# Mutating an antibody Fv against a TonB C-terminal domain-containing protein

The target is a TonB C-terminal domain-containing protein from Comamonadaceae.

Target sequence: MEVTQGQTQYIREPRVTYPAMSKRLGEAGVVIVAVYFNNAGIPKRAEIFKSSGYDRLDQAARDAALSSQVTPFRQPGANEATVYLLKAPFNFTLTQ

Starting Fv, numbered sequentially along each chain: VH: EVQLVQSGAEVKKPGASVKVSCKASGYNVLNYDMHWVRQAPGQGLEWMGRIEFFYGDTNYAQKFQGRVTMTRDTSISTAYMELSRLRSDDTAVYYCARFKGGYWGQGTLVTVSS VL: QSVLTQPPSVSEAPRQRVTISCSGSSSNIGSNYVHWYQQLPGKAPKLLIYYNNERPAGVSDRFSGSKSGTSASLAISGLQSEDEADYYCAAVDSSLLAHVFGGGTKLTVL

Structure prediction before any mutation:
């Protein structure tokens, strides 16, 4: 089931680390990660839905998504095997 | 440094609406939620809702559903909270906050009186 | 009534230790992290403790948090006059899909 940010809340927010090499090389952009949560809100899998164009940023975003936890999902007709998809954005900007 | 700067105090009559702004600086707003919390005189903290900047998705406390609207303008790093059909018991200081890291605006007093 | 229950006030002498309790339920404290805020008179709240027992940079180690079951506790050691403030516990409530605060505890240092 696909959900929006408005249908859940972070219990543990993603831990985002801007890769040092990316900072040195001037790599920046937005990564959208498809994060797959179980019904308890624990992330089980994460895939790049929209790449920034830079592998380092994409992997940093995937790792951040997997460090998160959200509120449990309660959907009619769902069971313990139901998987919930959240498309989470990670914006890497070089602040000057 | 992270800063949240809110619009100035407002005096409203019952039945009116108020819109409070919160301008963020020192961080990338697209990566964080903005929360709104109010505090009536002599009372505790009351969570009103939040807005996520990237998509604009919102969650509202049930008490305010139907009366509150949270929006944002990413181009100026600003969040807004609008509360309609004001009553005297809506008199409070309204705070914006980025809960990650514990950053709060200075508060905006909204007084609702006849 | 606030969803999380705190004593309305506590007091203790300087240099002593005080604890502030926060009681909730399985849908909030029992399942989710507890955070603590300090509010000095006339000021915005300040984060003291997050994720049950972690301190932000710049917060003294005189402040510590703990959680057991559906209850949480803030401990303040070495009490100082500047610790006089209101203290709030907070958590996400999964049933309400909302953030909830305790009613606040006024700390007096005598």
């Amino acid at each position: 089931m696909e959900v929006t940010q408005g249908q859940t809340q972070y219990i543990r927010e993603p831990r985002v680390t801007y890769p040092a090499m990316s900072k040195r090389l001037g790599e920046a952009g937005v990564v959208i990660v498809a994060v797959y949560f179980n019904n308890a809100g624990i992330p089980k899998r994460a895939e790049i839905f929209k790449s920034s164009g830079y592998d380092r940023l994409d992997q940093a975003a995937r790792d951040a998504a997997l460090s998160s936890q959200v509120t449990p999902f309660r959907q009619p007709g769902a069971n313990e095997a139901t998987v919930y998809l959240l498309k989470a954005p990670f914006n890497f900007t070089l602040t000057q | 440094e992270v800063q949240l700067v809110q619009s100035g105090a407002e005096v409203k009559k019952p039945g009116a609406s108020v819109k409070v702004s919160c301008k963020a600086s020192g961080y990338n707003v697209l990566n964080y939620d903005m929360h709104w919390v109010r505090q009536a005189p002599g009372q505790g903290l009351e969570w009103m809702g939040r807005i996520e900047f990237f998509y604009g998705d919102t969650n509202y406390a049930q008490k305010f559903q139907g009366r509150v609207t949270m929006t944002r303008d990413t181009s100026i790093s600003t969040a807004y909270m609008e509360l309609s059909r004001l009553r005297s018991d809506d008199t409070a200081v309204y705070y914006c906050a980025r809960f990650k890291g514990g950053y709060w605006g200075q508060g905006t007093l909204v007084t609702v009186s006849s | 009534q606030s969803v999380l229950t705190q004593p309305p006030s506590v007091s203790e002498a300087p240099r002593q230790r005080v604890t502030i309790s926060c009681s909730g339920s399985s849908s909030n404290i029992g399942s989710n992290y507890v955070h603590w805020y300090q509010q000095l008179p006339g000021k915005a709240p300040k984060l003291l403790i997050y994720y049950n027992n972690e301190r932000p940079a710049g917060v003294s180690d005189r402040f510590s948090g703990s959680k057991s079951g559906t209850s949480a506790s803030l401990a303040i050691s070495g009490l100082q006059s500047e610790d006089e403030a209101d203290y709030y516990c907070a958590a996400v409530d999964s049933s309400l899909l909302a953030h909830v605060f305790g009613g606040g505890t006024k700390l007096t240092v005598l």

All structures and changes in binding described here are computed predictions, and none has been checked by experiment.

Step 1. Heavy-chain Asn31Pro is predicted to diminish binding. In the reference, which is the best design so far, this CDR-H1 asparagine lies against the target's Asn91 and hydrogen-bonds to its backbone. Proline cannot donate a hydrogen bond and also restricts the loop, either of which could be costly. The variant cannot be placed reliably on the target, so its contacts are unknown, and the starting design remains the reference.

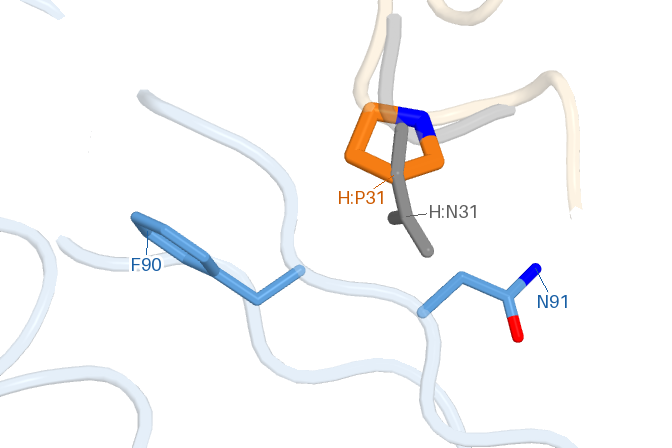
Heavy-chain Asn31Pro, laid onto the reference pose near target Phe90 and Asn91, with the old side chain gray, the new one orange and target residues blue. In every panel, a dashed line is a polar contact in that particular model; a bond that most other predictions lack is treated as absent in the text.

Step 2. With light-chain Tyr51Ile/Ser94Thr, predicted affinity falls. Tyr51 in CDR-L2 hydrogen-bonds to the backbone of target Glu13, while Ser94 in CDR-L3 only grazes target Thr71 and Pro72. Isoleucine lacks tyrosine's reach and hydroxyl, making it the likelier cause. However, the modelled pose is uncertain and this step cannot separate the mutations. Neither is kept.

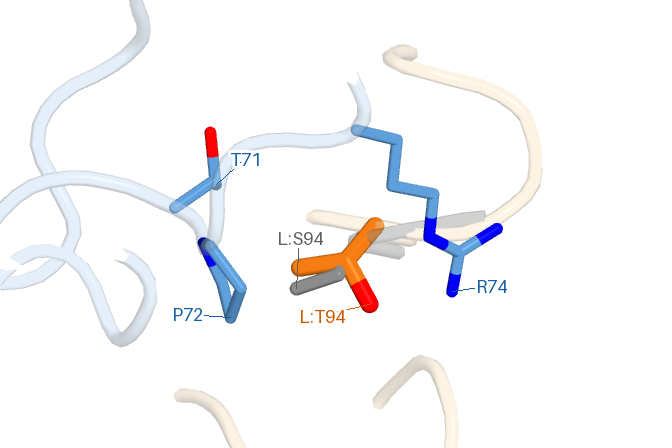
Light-chain Ser94Thr with target Thr71, Pro72 and Arg74.

Step 3. Heavy-chain Thr58Asp with light-chain Tyr51Leu gives a poorer predicted binder. Thr58 in CDR-H2 makes only marginal contact with target Gly6, and aspartate adds a charge there. Leucine, like isoleucine, cannot reproduce Tyr51's bond to the target's Glu13 backbone. No dependable pose emerges, and the pair is dropped. Losing the tyrosine is the common thread with step 2, although both steps include another mutation.

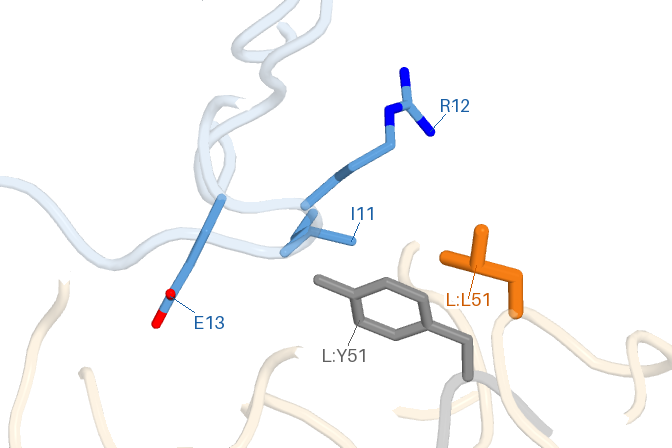
Light-chain Tyr51Leu with target Ile11, Arg12 and Glu13.

Step 4. The modelled interaction gets weaker with heavy-chain Tyr55Ala/Thr58Ile. Tyr55 in CDR-H2 rests against target Pro89 and hydrogen-bonds to the backbone of Lys87. Alanine removes both ring and hydroxyl, plausibly a greater loss than altering Thr58's faint contact with target Gly6. That remains an inference, because the mutations come together and the variant's placement is unresolved. The reference stands.

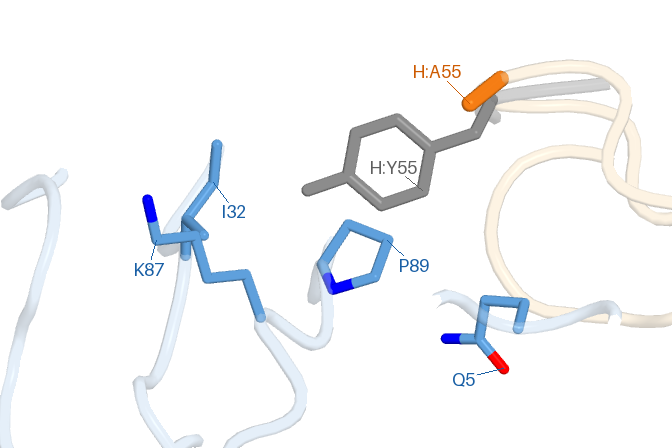
Heavy-chain Tyr55Ala, laid onto the reference pose near target Gln5, Ile32, Lys87 and Pro89.

Step 5. Heavy-chain Lys100Met with light-chain Val92Trp is predicted to be harmful. Lys100 in CDR-H3 lies against target Glu13, and methionine gives up the positive charge that complements this acid. Val92 in CDR-L3 skims target Gln9, Tyr10 and Thr71, where tryptophan may be too bulky. With no trustworthy pose to inspect, either explanation is possible, and both mutations are discarded.

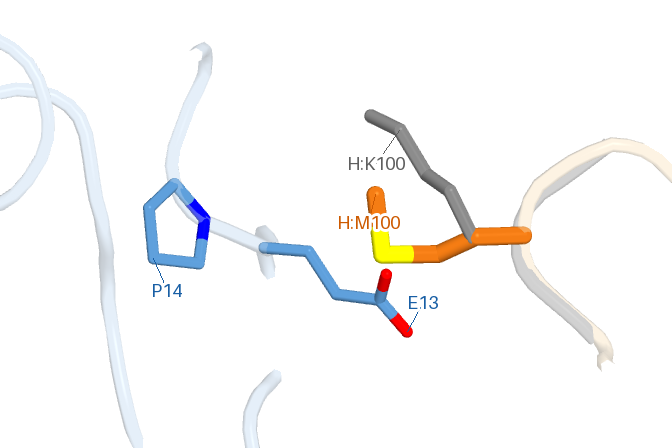
Heavy-chain Lys100Met, laid onto the reference pose near target Glu13 and Pro14.

Step 6. Predicted affinity falls with heavy-chain Tyr55Arg. This single mutation shows that the position matters in its own right, although the resulting pose is too uncertain to interpret. Arginine is long and can donate hydrogen bonds, but it has no aromatic ring to lay against target Pro89, and it brings positive charge near target Lys87. The missing ring would also account for alanine in step 4. Tyr55 stays.

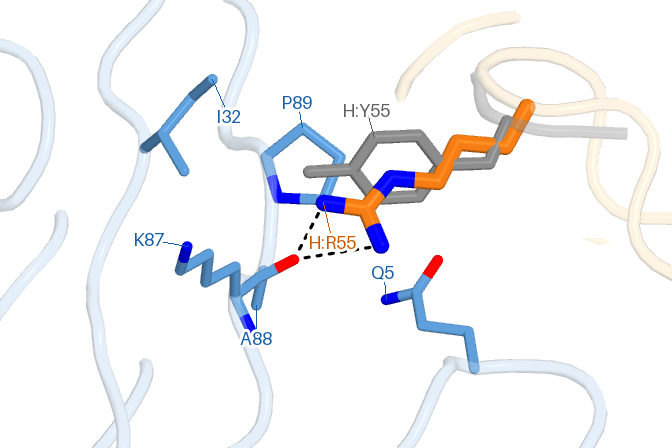
Heavy-chain Tyr55Arg with target Gln5, Ile32, Lys87 and Pro89.

Step 7. Heavy-chain Asn31Tyr/Asn59Asp is a poorer predicted binder. A large ring replaces the small amide that bonds to the backbone of target Asn91. Meanwhile, Asn59 in CDR-H2, which brushes target Gly6 and Gln9, becomes negatively charged. The model finds no convincing arrangement, and the pair is set aside. Step 1 makes the loss of Asn31 a reasonable suspect, without clearing Asp59.

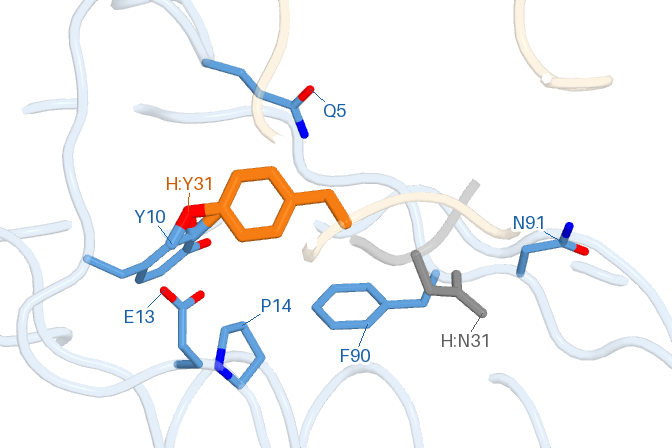
Heavy-chain Asn31Tyr with nearby target residues, including Phe90 and Asn91.

Step 8. Light-chain Asn32Thr/Ser94Thr is predicted to boost binding greatly, and it becomes the reference. In CDR-L1, Thr32 keeps asparagine's contact with target Ile11. Thr94 now sits firmly against target Thr71 and Pro72, which serine only grazed. Threonine's methyl group may suit both partly nonpolar surfaces. Elsewhere, heavy-chain Tyr55 gains contact with target Gln5, while light-chain Leu97 loses contact with target Gln7. The credit belongs to the pair, but Thr94's presence here suggests that Tyr51Ile was the problem in step 2.

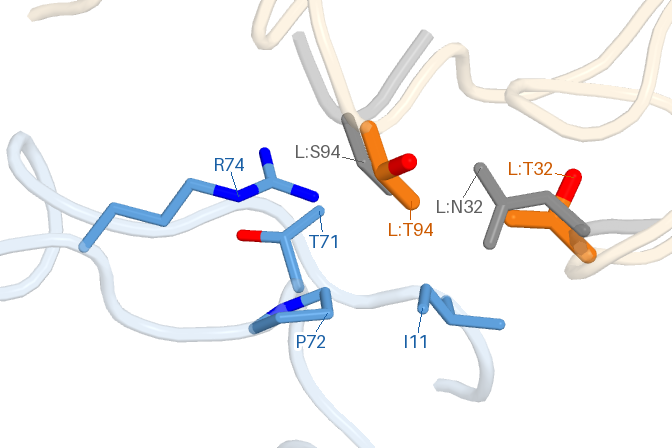
Light-chain Asn32Thr/Ser94Thr with target Ile11, Thr71, Pro72 and Arg74.

Step 9. The modelled interaction gets stronger with heavy-chain Asp57Glu, which is carried forward. Aspartate at this CDR-H2 position lies against target Gln5 and hydrogen-bonds to its backbone. Glutamate stays against Gln5, but bonds instead to target Thr4 and the backbone of Gly6. Since the charge is unchanged, the gain probably comes from the extra methylene, which lets the carboxylate reach further along this segment.

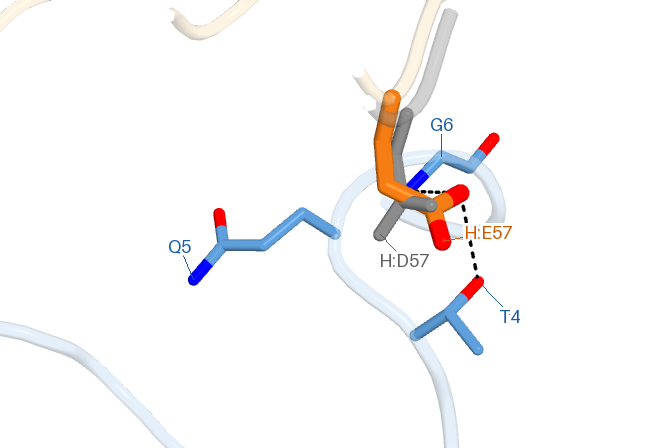
Heavy-chain Asp57Glu with target Thr4, Gln5 and Gly6.

Step 10. Heavy-chain Asp33Val is predicted to be helpful and joins the reference. The CDR-H1 aspartate has only a glancing contact with target Tyr10, and valine is similarly peripheral to Tyr10 and Glu13. Removing a negative charge near Glu13 may be what helps. The surrounding interface also shifts: heavy-chain Glu57 gains a bond to the target's Gln5 backbone, and light-chain Val92 meets target Ile11. In exchange, heavy-chain Arg50 no longer presses against target Gln9, heavy-chain Tyr55 leaves target Gln5, and light-chain Tyr51 loses its bond to target Glu13. These mixed changes do not settle the cause.

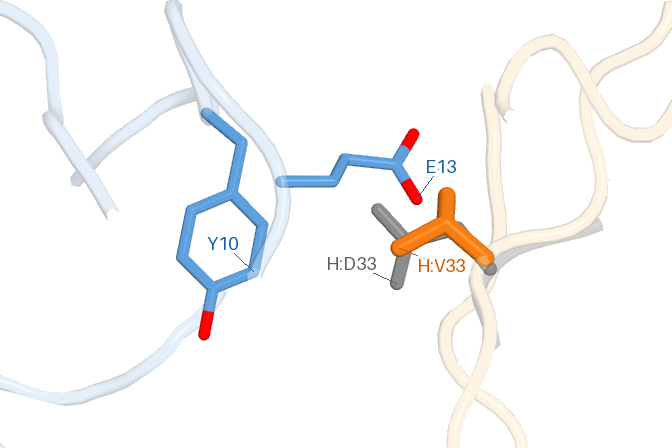
Heavy-chain Asp33Val with target Tyr10 and Glu13.

Step 11. Heavy-chain Phe99Tyr leaves predicted affinity about where it was. Both rings at this CDR-H3 position merely skim target Glu13, and the added hydroxyl finds no steady partner on the target. A hydrogen-bonding group generally helps only when it is positioned to bond. The reference keeps Phe99.

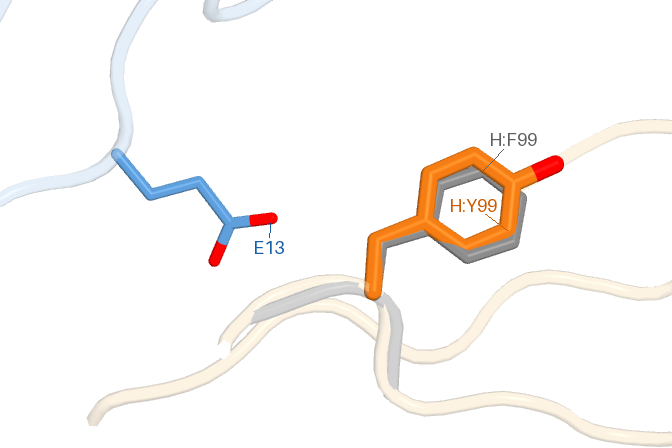
Heavy-chain Phe99Tyr with target Glu13.

Step 12. With heavy-chain Asn31Arg, predicted affinity falls sharply. In the current reference, Asn31 contacts target Val16 and Asn91 and bonds to the Asn91 backbone. Arginine retains only the Val16 contact. Heavy-chain Glu57 also loses its bond to the target's Gln5 backbone, although light-chain Tyr51 recovers its bond to target Glu13. Taken with proline and tyrosine, this suggests that the site needs a short amide fitted to the target's strand. Asn31 is retained.

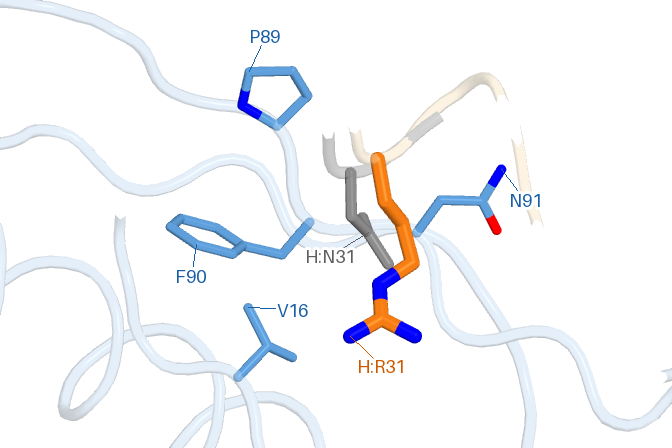
Heavy-chain Asn31Arg with target Val16, Pro89, Phe90 and Asn91.

Step 13. Heavy-chain Leu30Arg is predicted to diminish binding. Both side chains at this CDR-H1 position lie against target Asn91. The variant even restores heavy-chain Tyr55's contact with target Gln5 and light-chain Tyr51's bond to target Glu13, so the contacts do not explain the decline. Partly shielding arginine's charge from water could carry a cost, but that is conjecture. The reference is unchanged.

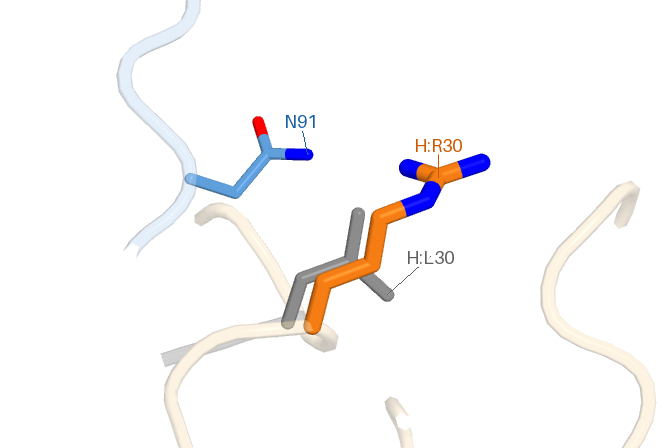
Heavy-chain Leu30Arg with target Asn91.

Step 14. Light-chain Thr32Asp makes a far poorer predicted binder and is rejected. Threonine sits against target Ile11, as the original asparagine did, whereas the aspartate variant has no reliable pose. Aspartate and asparagine are nearly the same size, which points to charge as the difficulty. A carboxylate beside isoleucine would give up favorable contact with water and get little in return.

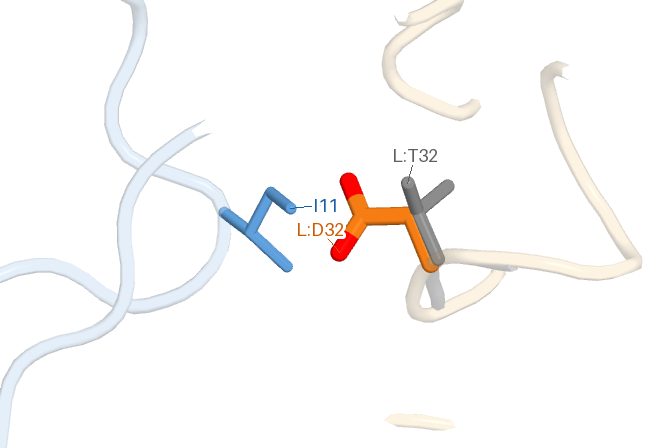
Light-chain Thr32Asp, laid onto the reference pose near target Ile11.

Step 15. Heavy-chain Phe99Leu is predicted to be harmless, with no clear benefit. Leucine loses phenylalanine's faint contact with target Glu13 and makes no lasting one of its own, while neighboring heavy-chain Lys100 gains a hydrogen bond to the Glu13 backbone. Together with step 11, this suggests that position 99 contributes little directly. The mutation is not adopted.

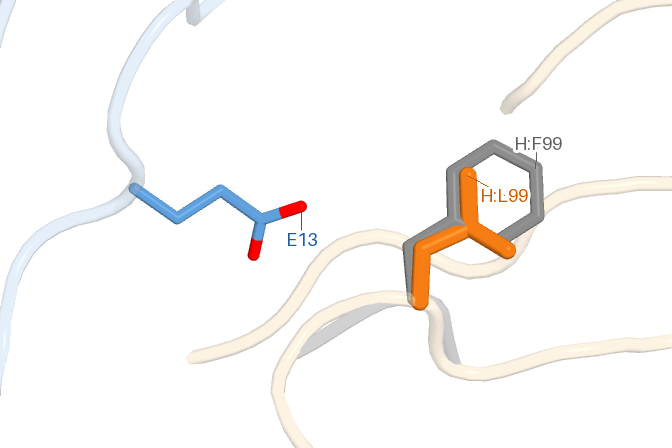
Heavy-chain Phe99Leu with target Glu13.

Step 16. The modelled interaction is essentially unchanged by heavy-chain Val33Leu/Phe99Tyr. Leu33 grazes target Tyr10 and Glu13 just as valine does, and Tyr99 remains at the fringe of Glu13. Since Phe99Tyr alone has little effect, leucine is probably about as suitable as valine. This fits the idea that shedding aspartate's charge matters more at position 33 than exact size. The reference stays.

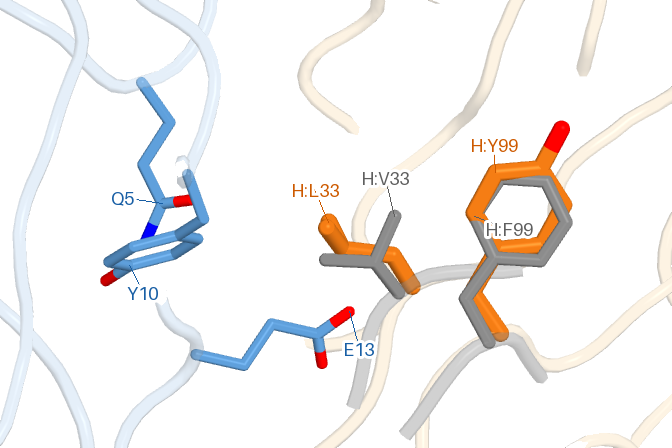
Heavy-chain Val33Leu/Phe99Tyr with target Gln5, Tyr10 and Glu13.

The best design is the reference set in step 10, carrying heavy-chain Asp33Val/Asp57Glu and light-chain Asn32Thr/Ser94Thr. It is a far better predicted binder than the starting Fv, and its interface is modelled with confidence.

Final Fv: VH: EVQLVQSGAEVKKPGASVKVSCKASGYNVLNYVMHWVRQAPGQGLEWMGRIEFFYGETNYAQKFQGRVTMTRDTSISTAYMELSRLRSDDTAVYYCARFKGGYWGQGTLVTVSS VL: QSVLTQPPSVSEAPRQRVTISCSGSSSNIGSTYVHWYQQLPGKAPKLLIYYNNERPAGVSDRFSGSKSGTSASLAISGLQSEDEADYYCAAVDTSLLAHVFGGGTKLTVL

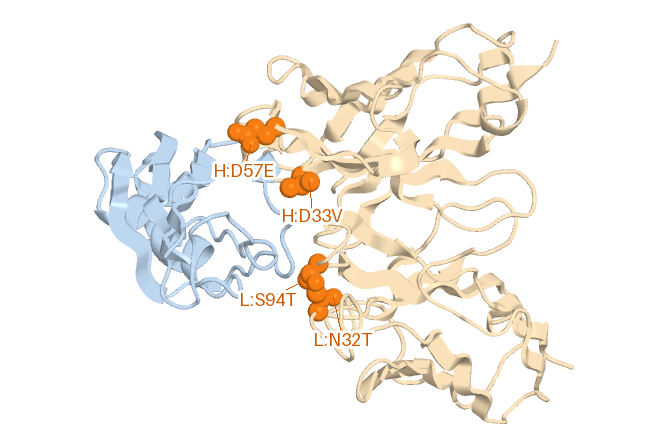
The whole final complex, with the target pale blue, the binder pale orange and side chains that differ from the start as orange spheres.

Along the target's strands, the predictions favor a small amide at heavy-chain 31 to bond to the Asn91 backbone, with leucine beside it at 30. They also favor tyrosine at heavy-chain 55, against target Pro89. Heavy-chain Asn28 bonds to target Asn91 and heavy-chain Phe54 covers target Val30 and Pro89, though neither is varied here.

The target's stretch from Thr4 to Gln9 is held largely by hydrogen bonds, many to its backbone. Here the predictions prefer glutamate's reach at heavy-chain 57, alongside the unchanged heavy-chain Arg50 and Asn59 and light-chain Leu97. For target Ile11, Thr71 and Pro72, they favor compact, neutral side chains, with threonines at light-chain 32 and 94 supported as a pair. Around target Arg12 and Glu13, they favor an uncharged aliphatic residue at heavy-chain 33 and, more tentatively, keeping light-chain Tyr51 and heavy-chain Lys100. Heavy-chain 99 accepts phenylalanine, tyrosine or leucine.

The predictions argue against an acid at light-chain 32 or heavy-chain 33, arginine at heavy-chain 30, 31 or 55, and proline at heavy-chain 31. The changes they reward are modest ones, which adjust reach or local polarity while preserving the backbone hydrogen bond to target Asn91 and the aromatic cover on Pro89.